User: A tyrosine sits on a strand amid phenylalanines, aspartates and arginines in the site on this target, a polymerase beta nucleotidyltransferase domain-containing protein from the Patescibacteria group.

The target sequence is: MTDINQIVKNLKKYKPEKIILFGSHAWGKPNASSDVDILVVKKSKLSRRIRTAQAEKFLGALPYPVDVFVYTPGEIERRKELGDFFINLILKKGQVIYERR

The starting nanobody is: QVQLQESGGGLVQPGGSLRLSCAASGFTFSDYGMSWVRQAPGEGREWVSYIRRGGSTIYYADSVKGRFTIARDNVKNTLYLLMDSLKSDDTAVYYCARQRPGFIFGYRPEDLDVWGQGTQVTVSS

Predicted structure:
Amino acid sequence: MTDINQIVKNLKKYKPEKIILFGSHAWGKPNASSDVDILVVKKSKLSRRIRTAQAEKFLGALPYPVDVFVYTPGEIERRKELGDFFINLILKKGQVIYERR
Amino acid sequence: QVQLQESGGGLVQPGGSLRLSCAASGFTFSDYGMSWVRQAPGEGREWVSYIRRGGSTIYYADSVKGRFTIARDNVKNTLYLLMDSLKSDDTAVYYCARQRPGFIFGYRPEDLDVWGQGTQVTVSS
Repeated sequence: MTDINQIVKNLKKYKPEKIILFGSHAWGKPNASSDVDILVVKKSKLSRRIRTAQAEKFLGALPYPVDVFVYTPGEIERRKELGDFFINLILKKGQVIYERR
Repeated sequence: QVQLQESGGGLVQPGGSLRLSCAASGFTFSDYGMSWVRQAPGEGREWVSYIRRGGSTIYYADSVKGRFTIARDNVKNTLYLLMDSLKSDDTAVYYCARQRPGFIFGYRPEDLDVWGQGTQVTVSS
């Protein structure tokens, strides 16, 4: 069973700006094989590959599959400026499960 | 080693249909999102459609919505594009491309890391 509170507890240690749940667990009908889709917004100068590895390390071993993506605030703004409809969909219909004040 | 090979292109009249295939090898196909991208003569590359690795999330460019259908068969490691109601504006080389790891979506060329050689679709009376 997916435990969003555990995901947030683990990822808060990474000190992200925001965590957004998207995909079937946020706006669809998840099934047993559905990944939990997580967008992490994190200020960082590291590459996307390294940021993803860091987030996965903090998530740890969970009993359900989690798809985590780590974008910087600048990368999010660039995608919005480009009219990226999927980033816009996530920002519009995604569930913000954590946000730093 | 990692390869994508498109097939199924050809010459078709306006209003006709084609089915493109993209055979994948050298990687675990079911772990990756996939896109179709096309390039008309003298134009830049235009994203056409995307399907997530699980197959349940699908998106289309506005220019092809209602006419094109993307599908995948994870047993045969094959991506498909079913094209109906073809118009002359659909004339292009069609590429299948693999979503780059760590990117949410395979919308822009920078989001894609493996490309096929392309298959020509020509819509002409």

How do they meet?

Advisor: Every structure and binding outcome here is computed rather than measured. Numbering is sequential along each chain, with no antibody scheme. The binder's CDR3 places I104 against that tyrosine, target Y71, and pairs E110 and D111 with target arginines. In CDR2, R52 and R53 pair with target aspartates.

User: What does R108L in CDR3 do?

Advisor: Predicted binding is improved, and this design becomes the parent sequence. The arginine rests against target L82, while leucine touches both L82 and R79. Removing a positive charge beside the target's arginine while keeping a nonpolar contact probably helps.

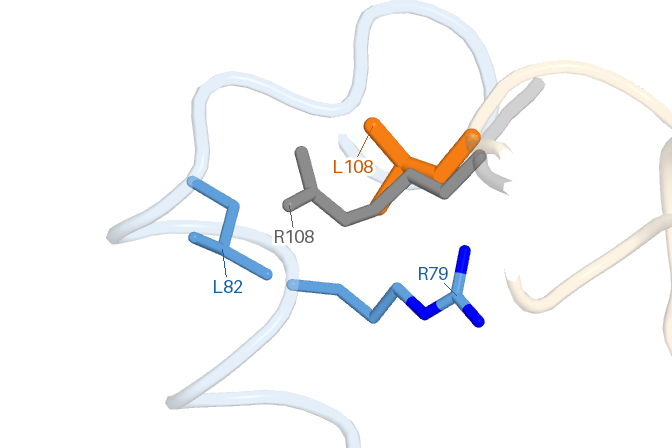
R108L beside target R79 and L82, with the old side chain gray, the new one orange and target residues blue. The close-ups each come from a single predicted structure, whose polar contacts are dashed; a bond that most other predictions lack is treated as absent in the text.

User: What about Y59F in CDR2 with G102E and D111R in CDR3?

Advisor: The design is far inferior by the score and has no reliable pose. In the parent sequence, Y59 touches target F86, G102 grazes the surface near target R48, and D111 pairs with target R79. Reversing that last charge could cause repulsion, but no mutation is isolated.

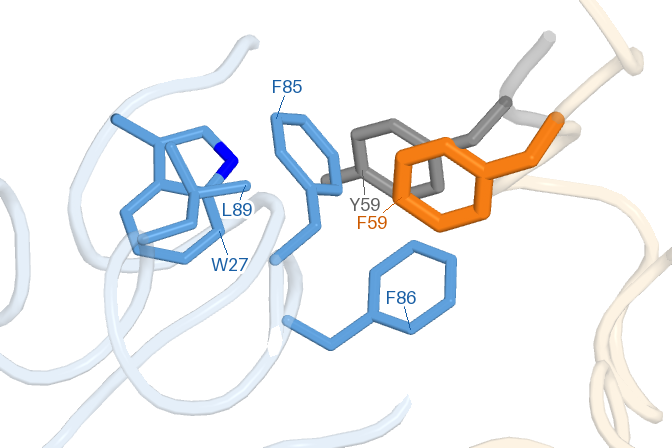
Y59F with target W27, F85, F86 and L89.

User: And D31S in CDR1, S56G in CDR2 and I104P in CDR3?

Advisor: Predicted binding is greatly reduced. Binder positions 31 and 56 make no lasting contact before or after. I104 fills a pocket of target F22, L39, F69, Y71, F86 and I90, and its backbone hydrogen-bonds to Y71. Proline keeps only the packing against F69 and Y71.

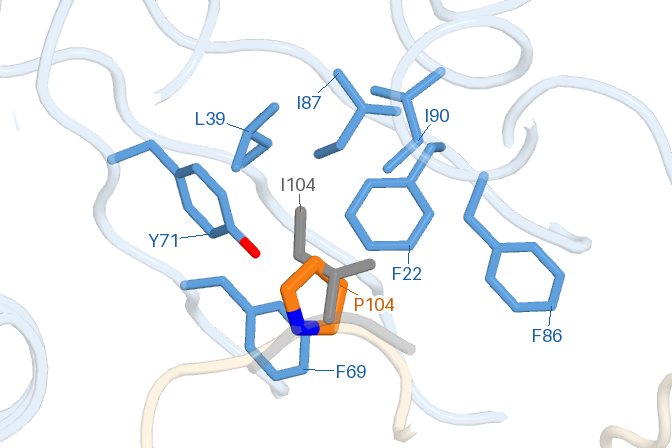
I104P among target F22, L39, F69, Y71, F86 and I90.

User: How does F105Y in CDR3 fare?

Advisor: Predicted binding is essentially unchanged, so F105 stays. The ring keeps target F86 and trades F85 for F22. Binder W47 and Y50 gain contact with target F86 as I104 loses it, which suggests a roughly even exchange.

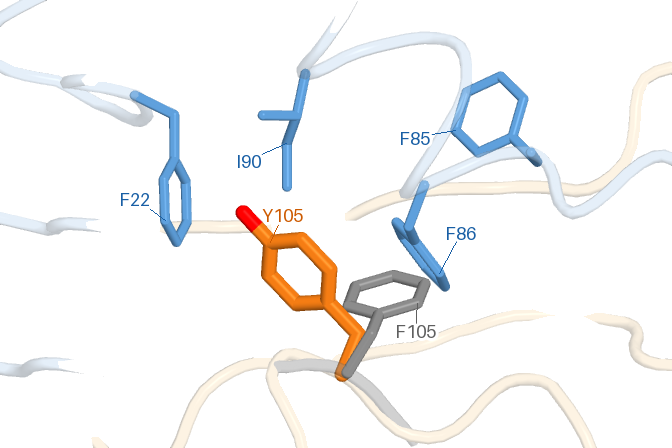
F105Y with target F22, F85, F86 and I90.

User: What if CDR3 takes F103Q, I104M and E110W together?

Advisor: That design is much less likely to bind, by the model, and finds no dependable placement. It replaces the ring lying against target R48 and R79, the pocket isoleucine, and the acid paired with target R78 and R79. Any of these could contribute.

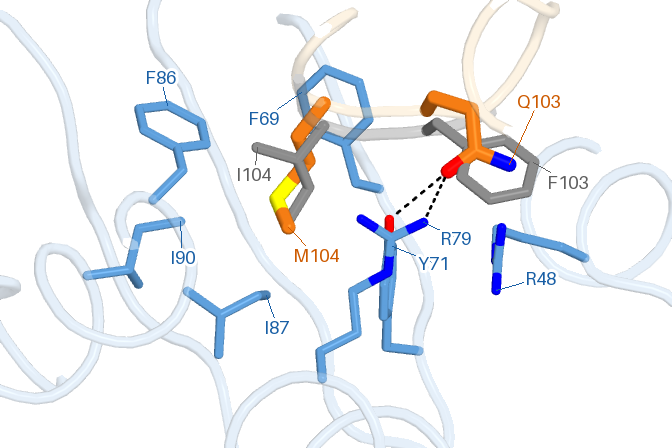
I104M and F103Q with target R48, F69, Y71, R79 and F86.

User: What does I104P do alone?

Advisor: The predicted effect is strongly negative. Its contacts again shrink to target F69 and Y71, and the backbone hydrogen bond disappears. Proline has no amide hydrogen to donate and a shorter reach than isoleucine, which plausibly explains why this mutation suffices for a large loss.

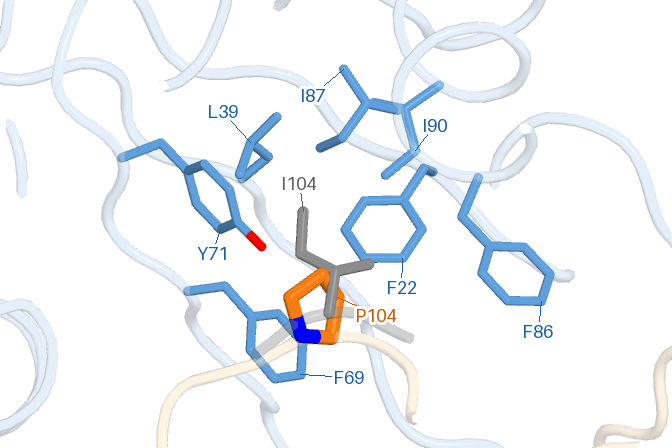
I104P with target F22, L39, F69, Y71, F86 and I90.

User: And F103W, next door?

Advisor: It is predicted to bind worse. Tryptophan keeps target R48 and R79 and adds Y71, but binder R52 loses its salt bridge to target D35. The larger ring may shift the binder's seating.

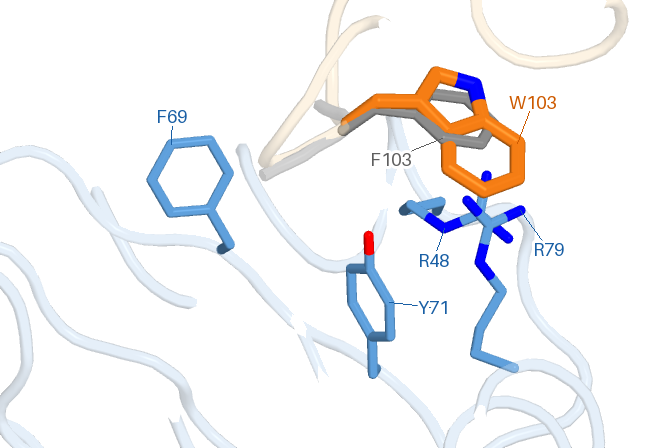
F103W beside target R48, F69, Y71 and R79.

User: How about R52T and Y59F in CDR2, plus F103P?

Advisor: Predicted binding is sharply reduced, with no trustworthy pose. Threonine cannot reproduce the salt bridges from R52 to target D35, D37 and D67, and proline lacks the aromatic face that meets target R48 and R79. These likely costs cannot be separated from that of removing the Y59 hydroxyl.

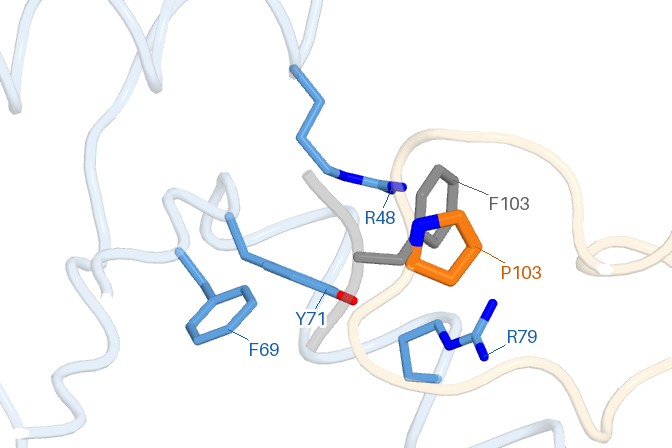
F103P with target R48, F69, Y71 and R79.

User: What happens with E110Y in CDR3?

Advisor: The design is inferior by the score. Glutamate forms salt bridges with target R78 and R79, whereas tyrosine finds no stable partner. This basic patch appears to prefer an acid.

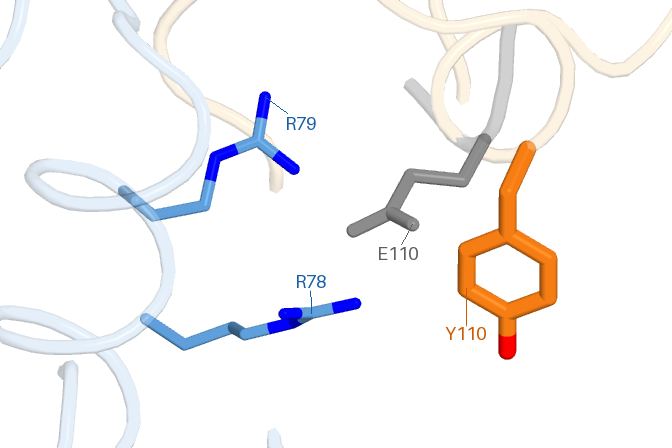
E110Y with target R78 and R79.

User: And I58K in CDR2 with F103H and I104P?

Advisor: The predicted effect is negative. Binder position 58 stays out of steady contact. Histidine hydrogen-bonds to target R48 but gives up R79, while proline touches target F69, Y71 and F86 and loses the backbone bond. The drop is milder than with I104P alone, though which companion softens it is unclear.

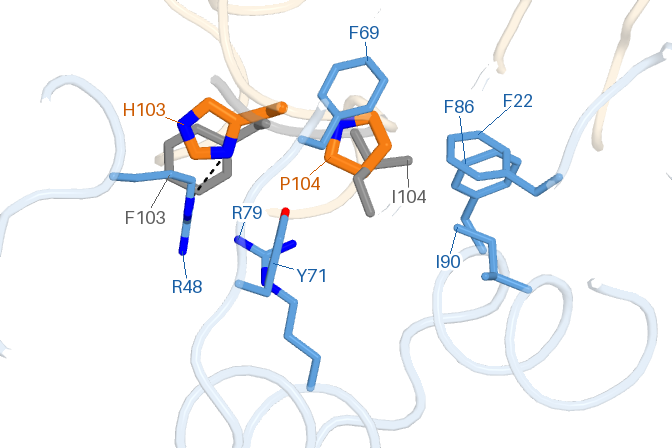
I104P and F103H with target R48, F69, Y71, R79 and F86.

User: What comes of R52K, S56G and L108G?

Advisor: This design is predicted to bind far worse. Lysine preserves the salt bridges to target D35, D37 and D67, and binder position 56 still has no partner. Glycine at 108 loses target R79 and L82 and may loosen the loop, making it a suspect, though an unproven one.

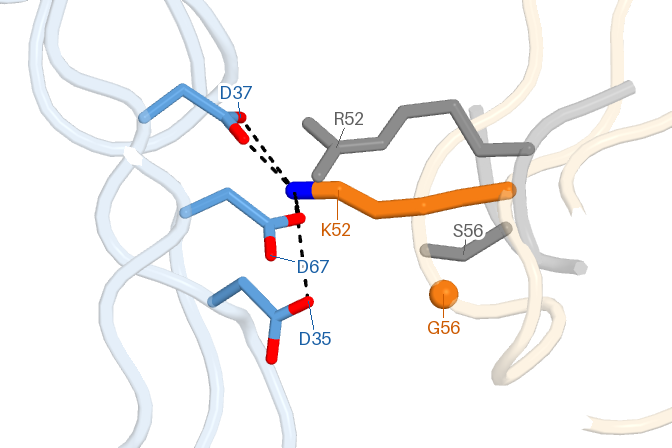
R52K and S56G with target D35, D37 and D67.

User: What about R52S, G102A and I104Y?

Advisor: By the model, it is far less likely to bind, and its placement is uncertain. Serine removes a charge facing the target's aspartates, tyrosine may be too bulky for the pocket, and alanine adds a methyl where glycine hardly touches. Their individual effects are unknown.

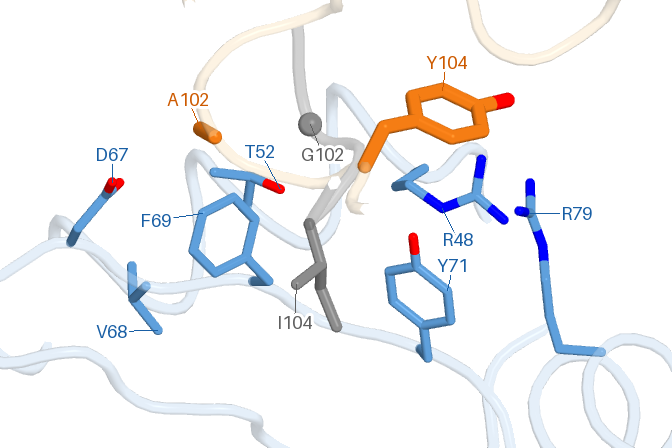
I104Y and G102A laid onto the parent sequence's pose, with target R48, T52, F69 and Y71.

User: How does G102R fare?

Advisor: It is superior by the score and becomes the parent sequence, retaining L108. Glycine only brushes target R48, T52, F69 and Y71, while arginine lies against R48, R49 and T52. With those positive neighbours, the gain probably comes from packing rather than charge.

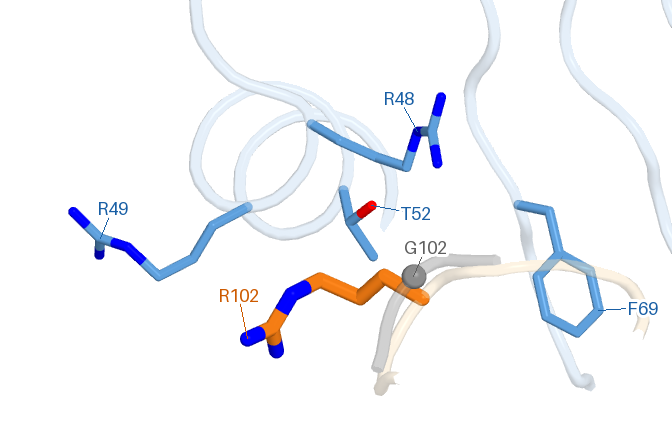
G102R with target R48, R49, T52 and F69.

User: And R102Y at the same position?

Advisor: Predicted binding is about the same, so the parent sequence keeps R102. Tyrosine covers the same target residues, R48, R49 and T52, supporting the idea that either large side chain can supply the packing.

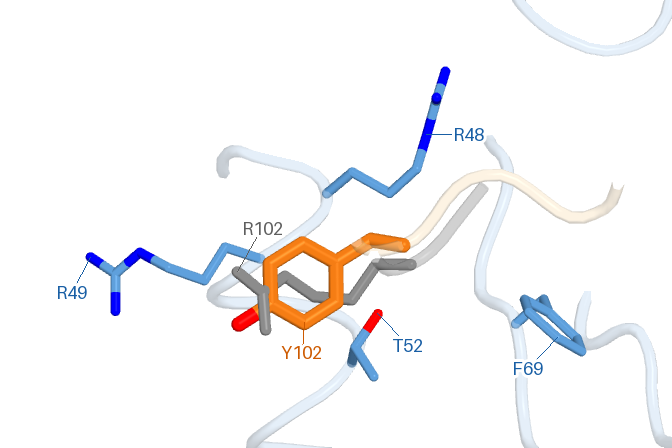
R102Y with target R48, R49, T52 and F69.

User: What if R102Y comes with F103Y and Y107S, all in CDR3?

Advisor: The design is predicted to bind better, and all three mutations enter the parent sequence. Y102 keeps the arginine's contacts. Y103 still rests on target R48, now hydrogen-bonds to it, and reaches R79. Where Y107 leans on target D84 and F85, serine hydrogen-bonds to D84 and the F85 backbone and touches F86. Since R102Y alone is neutral, the new hydrogen bonds are a plausible cause, but neither of the other mutations is isolated.

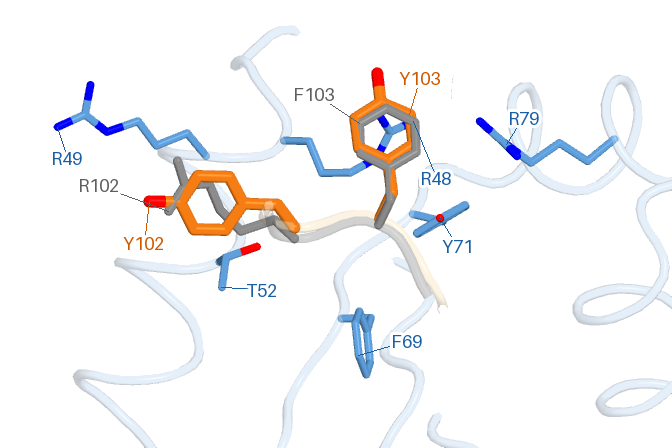
R102Y and F103Y with target R48, R49, T52 and R79.

User: What does I104M do on this background?

Advisor: Predicted binding is greatly reduced. Methionine keeps the isoleucine's contacts and backbone bond and even adds target F86 and I87. Meanwhile binder W47 and Y50 lose target F86, and Y103 loses target R79. The contacts do not readily explain so large a drop; perhaps the pocket prefers a compact, branched shape.

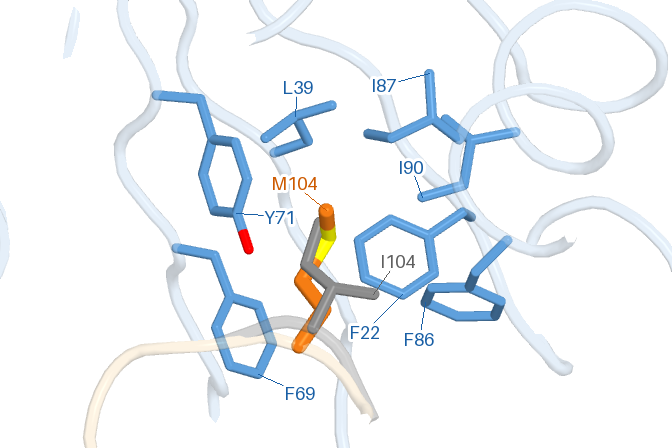
I104M among target F22, L39, F69, Y71, F86, I87 and I90.

User: And Y102E, Y103R and G106L in CDR3?

Advisor: The predicted effect is strongly negative, and no credible pose emerges. The rings lying against target R48 are gone, arginine brings like charge toward it, and leucine may crowd the spot where G106 skims target F86. The blame cannot be divided.

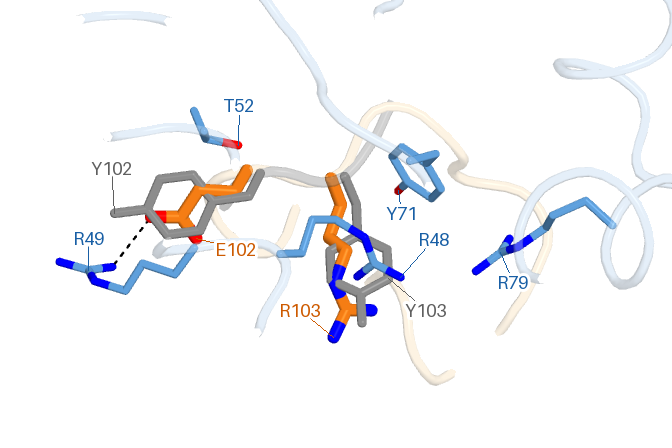
Y103R and Y102E with target R48, R49, T52, Y71 and R79.

User: Which design is best overall, and what does this target want?

Advisor: The best carries G102Y, F103Y, Y107S and R108L. It is predicted to bind far better than the start, with a confidently modelled interface.

Its sequence is: QVQLQESGGGLVQPGGSLRLSCAASGFTFSDYGMSWVRQAPGEGREWVSYIRRGGSTIYYADSVKGRFTIARDNVKNTLYLLMDSLKSDDTAVYYCARQRPYYIFGSLPEDLDVWGQGTQVTVSS

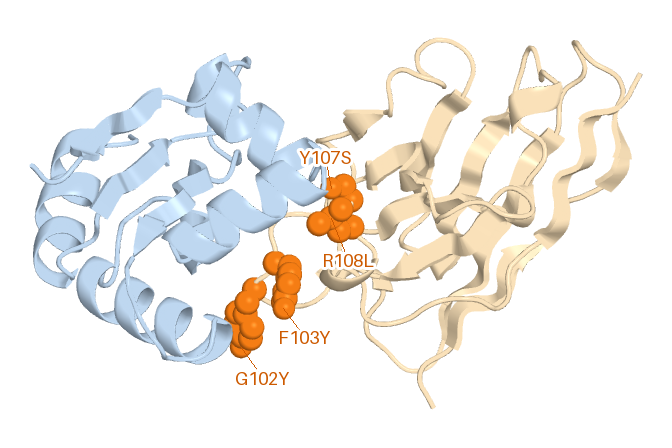
The whole final complex, with the target pale blue, the binder pale orange and side chains that differ from the start as orange spheres.

The predictions favor isoleucine at binder position 104, filling the hydrophobic pocket with its backbone bonded to target Y71. Around it, they favor arginine or tyrosine at 102 against target R48, R49 and T52, and leucine at 108 against target R79 and L82. Tyrosine at 103 and serine at 107, both hydrogen-bonding, are favored in combination. Position 105 accepts phenylalanine or tyrosine, joining binder W47, Y50 and Y59 around target F86.

Complementary charges flank this core, with binder R52 and R53 facing the target's aspartates, and E110 and D111 facing target R79. The predictions argue against proline or methionine at 104, tryptophan at 103, and trading the acid at 110 for tyrosine. Extra contacts are no guarantee of better predicted binding.